The target is the quinol monooxygenase YgiN from Bacteroidota.

Target sequence: MKSLKIILIATLMLYNINAMAQKKIEGTLAAITEITPKEGYEKDILNAVKTIQAEASKEPGCLLFSLSTKKDAHNTVVLFEIFKDEAALVSHKEQQHTKDFGKQLQGKCQDNKVTFLNTVSTLHK

Starting nanobody (numbered sequentially, like the target): QVQLQESGGGLVQAGGSLRLSCAASGSTSSILFTGWYRQAPGKLRELVAAIFRSGSAYYADSVKGRFTISRDNAKNTVYLQMNSLKAEDTAVYYCNAFTNLGGRLPDYWGQGTQVTVSS

Structure prediction before any mutation:
């Protein structure tokens, strides 16, 4: 009885520690990409972004790839990407799926803007 | 808006060395990284080495330990030191500048310089 209570308490403490654990990313290279499709190309752009998201997530140096649209301009796609380092960005740029993405966007964007960021910290569960 | 001029190519015997130079002019502050690519006849162009504004370097596996990329900021010039050259290093070498101009990411290319490694 005493040993079972001790094991149960330790298991609950380990469970709570794991449930509260945060994952932290620091010192990496990040990018925000904003893509506004031309009228009539909204689905083409969204599909192209979903495709590169799936492919880029397989790259060891791509740590995060978040796909959103602006809440008040829902056709504008916003990507937030985190790469391990500058070498990972170069590797990503050289992937065939990245080159294909660039071709898929040609002539279809009203605006396409990239902002590079130095990661201070990113916390996630 | 960035112009690149390569130099330093030529004919060299296997096991020898060459140093390539890439001088940049124009909007050089927009350069995120400068890369050396090469293209042999009948082959796709491949990235060989790159150097970032931070000074970090990337190397293709085929050249690690033999090639060194470096930068002289005062001259806006990037160098590729190529040692222990092999016949398979024979190619046209191109300098590339990857830039950020107001959120757009254009590439700029030099005209290329021939490197020929003889046995």
């Amino acid at each position: 009885m005493k040993s079972l209570k001790i094991i149960l308490i330790a298991t609950l403490m380990l469970y709570n520690i794991n449930a509260m654990a945060q994952k932290k990313i620091e010192g990496t290279l990040a990018a925000i990409t904003e893509i506004t499709p031309k009228e009539g190309y909204e689905k083409d752009i969204l599909n192209a972004v979903k495709t590169i998201q799936a492919e880029a997530s397989k790259e060891p140096g791509c740590l995060l790839f978040s796909l959103s649209t602006k809440k008040d301009a829902h056709n504008t796609v916003v990507l937030f990407e985190i790469f391990k380092d500058e070498a990972a960005l170069v590797s990503h740029k050289e992937q065939q799926h990245t080159k294909d993405f660039g071709k898929q966007l040609q002539g279809k964007c009203q605006d396409n803007k990239v902002t590079f960021l130095n990661t201070v910290s990113t916390l996630h569960k | 808006q960035v112009q690149l001029q390569e130099s330093g190519g030529g004919l060299v015997q296997a096991g020898g060395s060459l140093r390539l130079s890439c001088a940049a002019s124009g909007s050089t502050s927009s350069i995120l990284f400068t890369g050396w690519y090469r293209q042999a006849p009948g082959k796709l162009r491949e990235l060989v080495a790159a150097i970032f504004r931070s000074g970090s370097a990337y190397y293709a596996d085929s050249v690690k330990g033999r090639f060194t990329i470096s930068r002289d900021n005062a001259k806006n010039t990037v160098y590729l030191q190529m040692n222990s050259l092999k016949a398979e290093d024979t190619a046209v070498y191109y300098c590339n500048a990857f830039t950020n101009l107001g959120g757009r990411l254009p590439d700029y290319w030099g005209q290329g310089t021939q490197v020929t490694v003889s046995s």

None of these binders has been made or assayed, and all structures and effects on binding are computed predictions.

## Step 1: Y58I/F98M/N100K

Swapping in Y58I/F98M/N100K is predicted to diminish binding greatly. In the starting nanobody, Y58 in CDR2 rests on target V90, F98 in CDR3 lies against target K93, and N100, also in CDR3, only grazes target V114 and F116. The variant cannot be placed reliably on the target, so its contacts are unknown. Replacing flat aromatic rings with aliphatic chains may spoil the fit over the target's helix, although the new lysine could also contribute. The starting design remains the current lead.

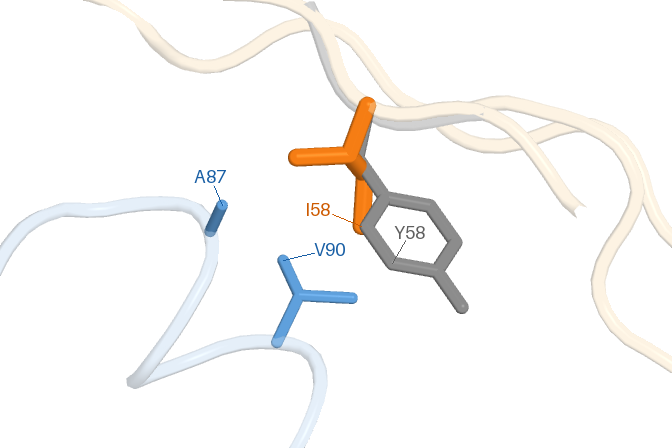
Y58I near target A87 and V90, laid onto the earlier pose, with the old side chain gray, the new one orange and target residues blue. Here and below, any dashes link polar atoms that lie close in one sampled model; the text counts only contacts that most of the models share.

## Step 2: F52N/G103W

The F52N/G103W variant ranks far lower than the current lead. F52 in CDR2 covers target E86 and V90, while G103 in CDR3 makes a backbone-to-backbone hydrogen bond with V114 in the target's strand. No dependable complex emerges after the swaps. Asparagine offers much less nonpolar surface than phenylalanine, and tryptophan may crowd a place where the main chains must come close. Neither swap is kept.

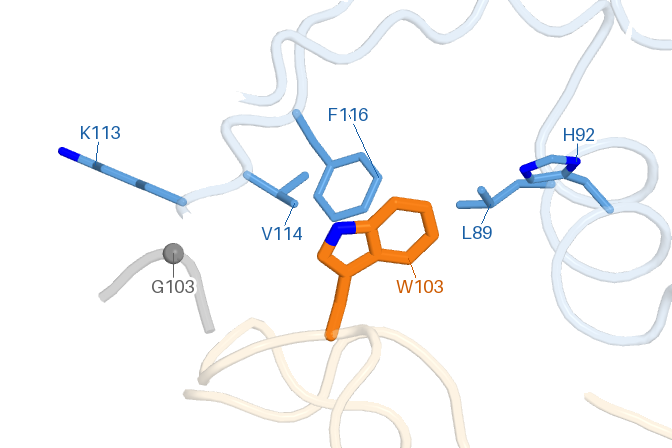
G103W superimposed on the earlier pose, with target L89, H92, K113, V114 and F116.

## Step 3: F33M/Y58P/F98W

With F33M/Y58P/F98W, predicted affinity is much lower. F33 in CDR1 sits against target V90 and K93, flanked by Y58 on V90 and F98 on K93. The variant's binding mode is uncertain. All of these rings over the helix change at once, and proline may also distort the nanobody's own strand, so no single cause can be picked out. The lead is unchanged.

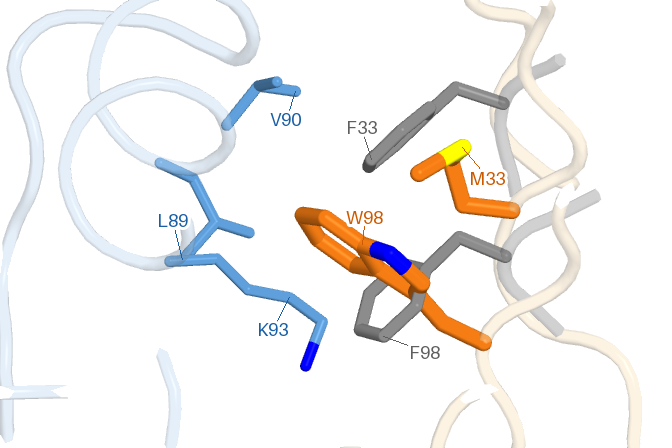
F98W and F33M with target L89, V90 and K93.

## Step 4: F33Y/P106G

F33Y/P106G is predicted to bind more tightly than the current lead. Y33 keeps the contacts of F33 with target V90 and K93, as suits a swap that preserves the ring and adds only a hydroxyl. Position 106 in CDR3 has no lasting contact with the target as either proline or glycine.

The new contacts arise in CDR2, where A50 meets target V90, F52 extends to L89, and S56 settles against E86. A more flexible CDR3 or the added hydroxyl may let the nanobody seat more closely, but their effects cannot be separated. Both swaps enter the current lead.

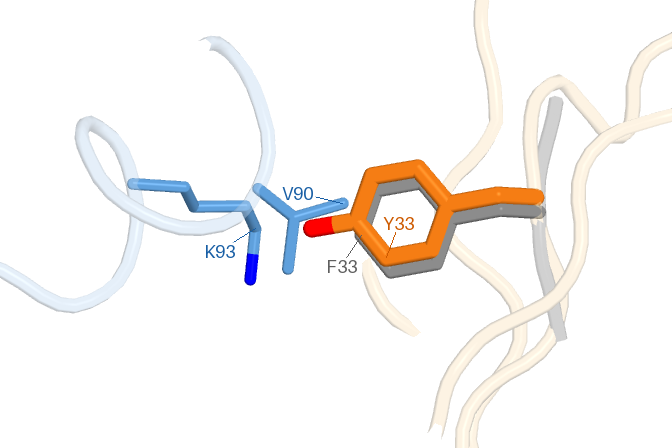
F33Y beside target V90 and K93.

## Step 5: Y33D/F98K/N100R

A much weaker interaction is predicted for Y33D/F98K/N100R. In the current lead, Y33 and F98 lie against target K93, and N100 now hydrogen-bonds to the backbone of target V114 while leaning on F116. The variant has no well-defined position on the target. Charged groups are probably poor substitutes for rings that cover valine and the hydrocarbon stem of lysine, and K98 and R100 could also be repelled by target K93. The swaps are dropped.

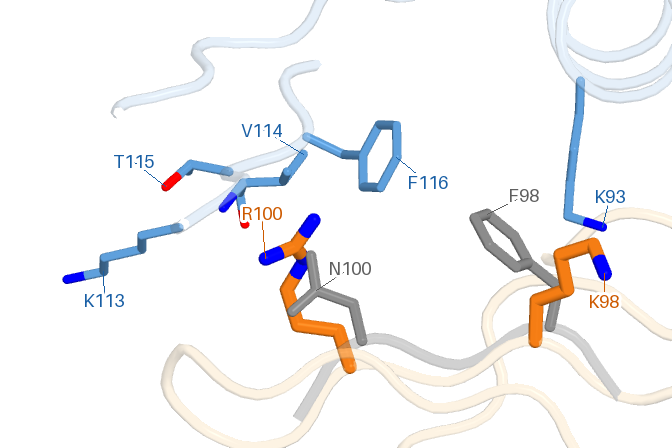
N100R and F98K overlaid on the earlier pose, with target K93, K113, V114, T115 and F116.

## Step 6: S56A/F98Y/N100S

S56A/F98Y/N100S ranks far below the current lead. In CDR2, A56 lacks the hydroxyl with which S56 hydrogen-bonds to target E86, and it hardly reaches that residue. S100 still touches target F116 but loses the hydrogen bond to the V114 backbone, perhaps because serine is shorter than asparagine. Y98 lies against target K93 just as F98 does. The lost hydrogen bonds offer the simplest explanation, though a cost from the tyrosine is not excluded. The lead stays as it is.

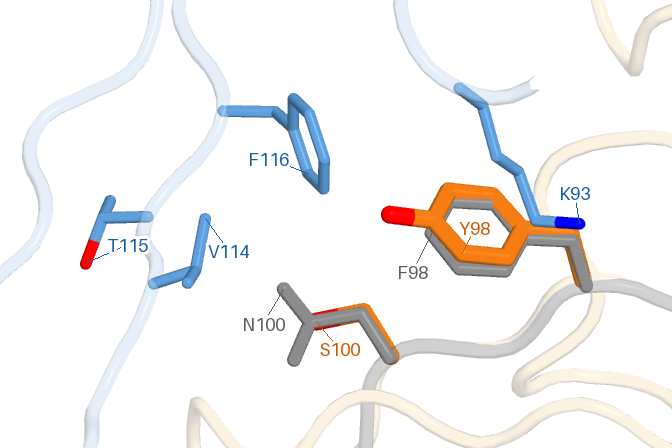
N100S and F98Y with target K93, V114, T115 and F116.

## Step 7: F52G/F98L/G103K

Predicted affinity falls sharply with F52G/F98L/G103K. G52 gives up the ring that covers target E86, L89 and V90, leaving only a glancing contact with E86. L98 touches target F116 instead of K93. K103 loses the backbone pairing with target V114 and merely brushes D111, N112 and K113.

Elsewhere, nanobody R53 and S54 gain backbone hydrogen bonds with target E86, and S56 shifts its packing from E86 to D85. Framework residue Y37 no longer leans on target E94, and N100 loses its bond to V114. The nanobody appears to have slipped, with the new contacts failing to make up for those lost. None of the swaps is retained.

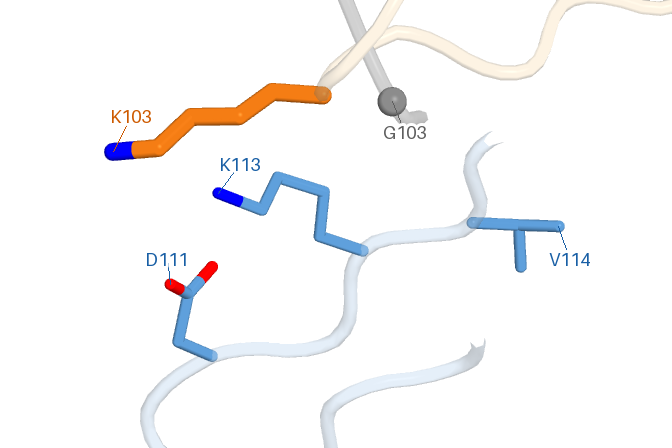
G103K near target D111, K113 and V114.

## Step 8: S54T/L105Y

The pair S54T/L105Y is predicted to diminish binding severely. S54 in CDR2 hydrogen-bonds to target E86, and L105 in CDR3 nestles against target V114 and F116. The variant yields no trustworthy complex. Because threonine keeps a hydroxyl, the likelier difficulty is fitting a larger, more polar tyrosine into the leucine's nonpolar site. The pair is set aside.

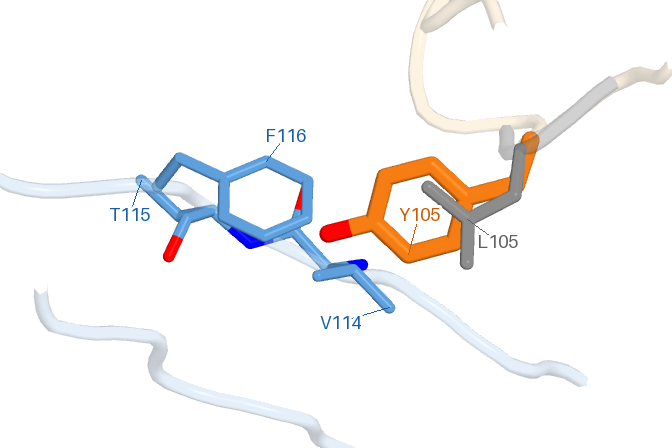
L105Y laid onto the earlier pose, with target V114, T115 and F116.

## Step 9: Y33L/F98L/N100Q

Y33L/F98L/N100Q is predicted to bind far more weakly, and its placement is unresolved. Leucines replace the rings of Y33, on target V90 and K93, and F98, on K93. Glutamine preserves the amide of N100 but extends it by a carbon, which could misalign the bond to the target's V114 backbone. Shape and reach may therefore matter as much as chemical class. The current lead stands.

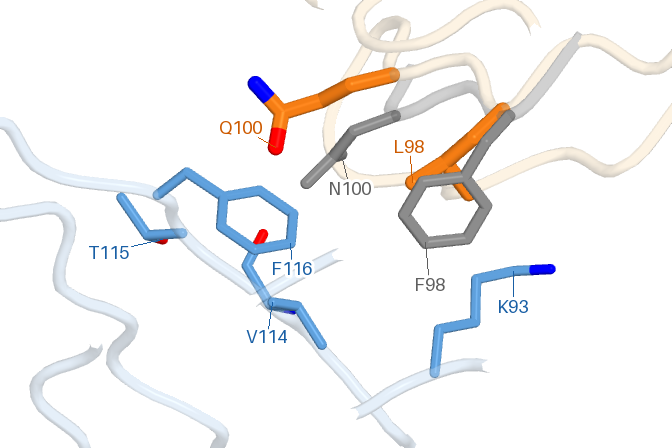
N100Q and F98L superimposed on the earlier pose, with target K93, V114, T115 and F116.

## Step 10: Y33A/S56L/D107T

For Y33A/S56L/D107T, the ranking is much lower. The swaps remove the ring over target V90 and K93, the hydroxyl bonded to target E86, and the CDR3 carboxylate that forms a salt bridge with K93. No reliable arrangement is found for the variant. Any of these losses could weaken the hold on the helix, and the swaps are discarded.

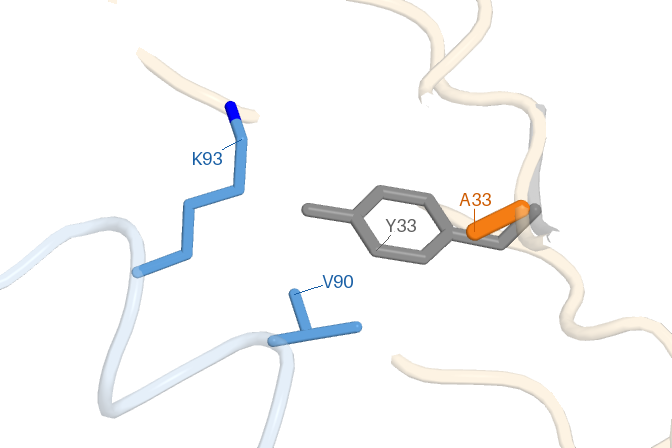
Y33A overlaid on the earlier pose, with target V90 and K93.

## Step 11: Y33A/A57T/F98L

Introducing Y33A/A57T/F98L lowers predicted affinity greatly. A57 in CDR2 has no persistent target contact, whereas Y33 and F98 both lie against target K93, with Y33 also covering V90. The variant's contacts cannot be read with confidence. Loss of the rings is the more plausible cause, although an indirect effect of T57 remains possible. The lead does not change.

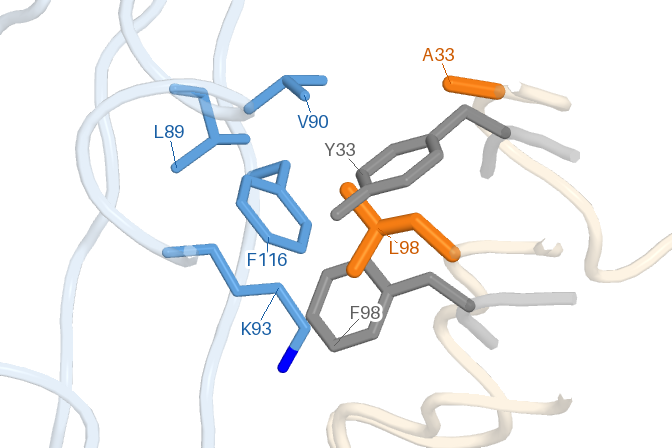
F98L and Y33A with target L89, V90, K93 and F116.

## Step 12: L32V/R53P/S54T

L32V/R53P/S54T is predicted to boost binding. V32 in CDR1 keeps the contact of L32 with target F116, and T54 preserves the hydrogen bond to target E86. Position 53 in CDR2 makes no sustained target contact before or after. Nanobody F98 now reaches target F116 as well as K93.

The smaller valine may make room for F98, and proline may steady CDR2, but neither is tested alone. That T54 is tolerated here adds to the suspicion that L105Y caused the drop in step 8. This variant becomes the current lead.

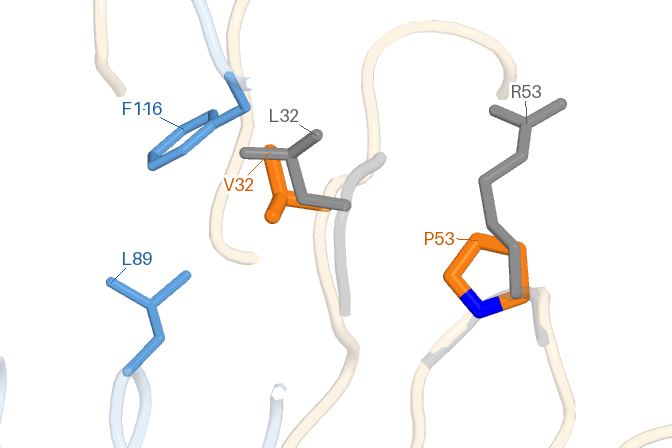
L32V and R53P with target L89 and F116.

## Step 13: Y58D/F98W/R104H

Against the current lead, Y58D/F98W/R104H ranks far lower. Y58 covers target V90, and F98 spans target K93 and F116. R104 in CDR3 forms a salt bridge with target D111 and hydrogen-bonds to the N112 backbone. The variant lacks a convincing binding mode. Shorter, mostly neutral histidine is unlikely to reproduce the arginine's interactions, aspartate suits valine poorly, and tryptophan may be too bulky. The swaps are not carried forward.

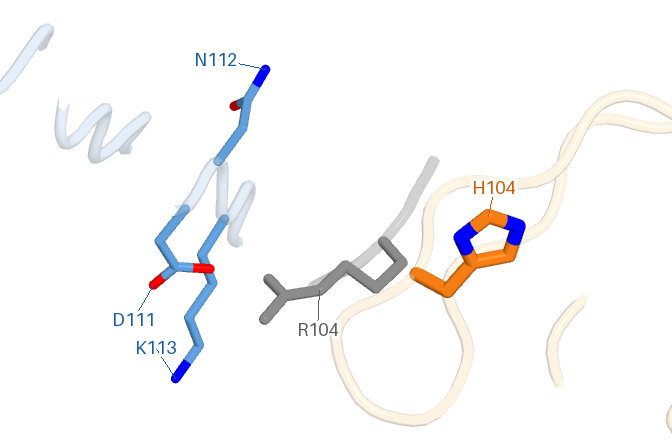
R104H laid onto the earlier pose, with target D111, N112 and K113.

## Step 14: T54V/N100H/G102T

T54V/N100H/G102T is expected to bind much more weakly, with no clear position on the target. Valine mimics the shape of T54 but lacks the hydroxyl that bonds to target E86. Histidine may not match the fit of N100 against target F116 and the V114 backbone. G102 in CDR3 only skims target K113, but a branched residue there could restrict the loop. The current lead is retained.

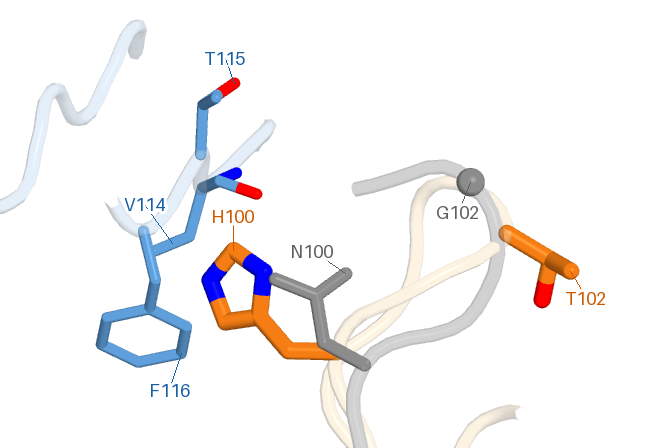
N100H and G102T overlaid on the earlier pose, with target V114, T115 and F116.

## Step 15: F52L/Y58H

Predicted affinity is far lower for F52L/Y58H. F52 spreads across target E86, L89 and V90, and Y58 adjoins V90. The variant's complex is too uncertain to interpret. Leucine remains hydrophobic and histidine remains aromatic, but both are smaller and may cover the helix less fully. Neither is adopted.

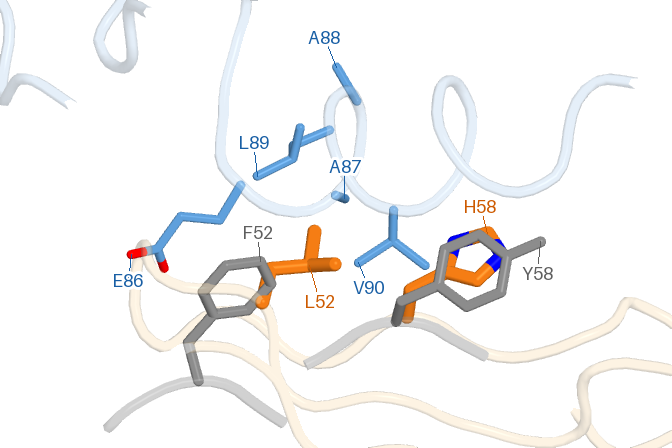
F52L and Y58H superimposed on the earlier pose, with target E86, A87, A88, L89 and V90.

## Final design and target preferences

The best design is the one from step 12, carrying L32V/F33Y/R53P/S54T/P106G. It ranks far higher than the starting nanobody, and its interface is predicted with confidence.

Final sequence: QVQLQESGGGLVQAGGSLRLSCAASGSTSSIVYTGWYRQAPGKLRELVAAIFPTGSAYYADSVKGRFTISRDNAKNTVYLQMNSLKAEDTAVYYCNAFTNLGGRLGDYWGQGTQVTVSS

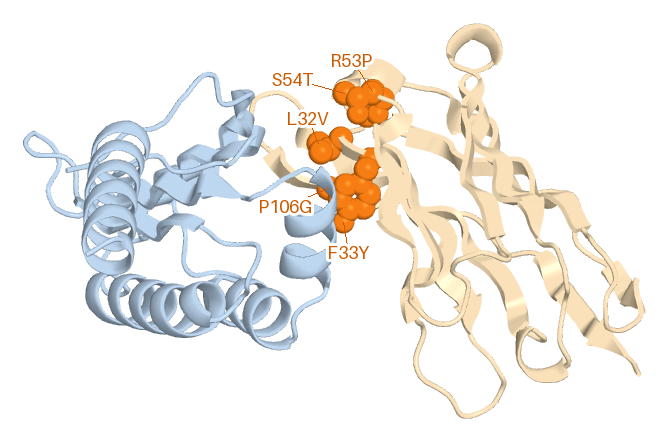
The final complex, with the target pale blue, the nanobody pale orange and side chains that differ from the start as orange spheres.

Along the target's helix, the predictions favor aromatic rings at nanobody Y33, F52, Y58 and F98, covering L89, V90 and K93, with A50 also against V90. They favor small hydroxyl side chains at 54 and 56 for target E86, and an acid at 107 for K93. Framework Y37 and L47, never varied, rest on target E94, to which Y37 also hydrogen-bonds.

Along the target's strand, the favored design has G103 pairing with the V114 backbone, N100 bonding to that same backbone, and R104 engaging D111 and N112. Compact nonpolar V32 and L105 join F98 around target F116.

The predictions argue against shrinking or charging the rings, removing hydrogen-bonding groups, and adding bulk at 103 or 105. Since every variant combines swaps, these preferences are inferred from groups of changes. Both gains come from conservative swaps at contact positions, combined with a change to a loop residue that has no steady contact with the target.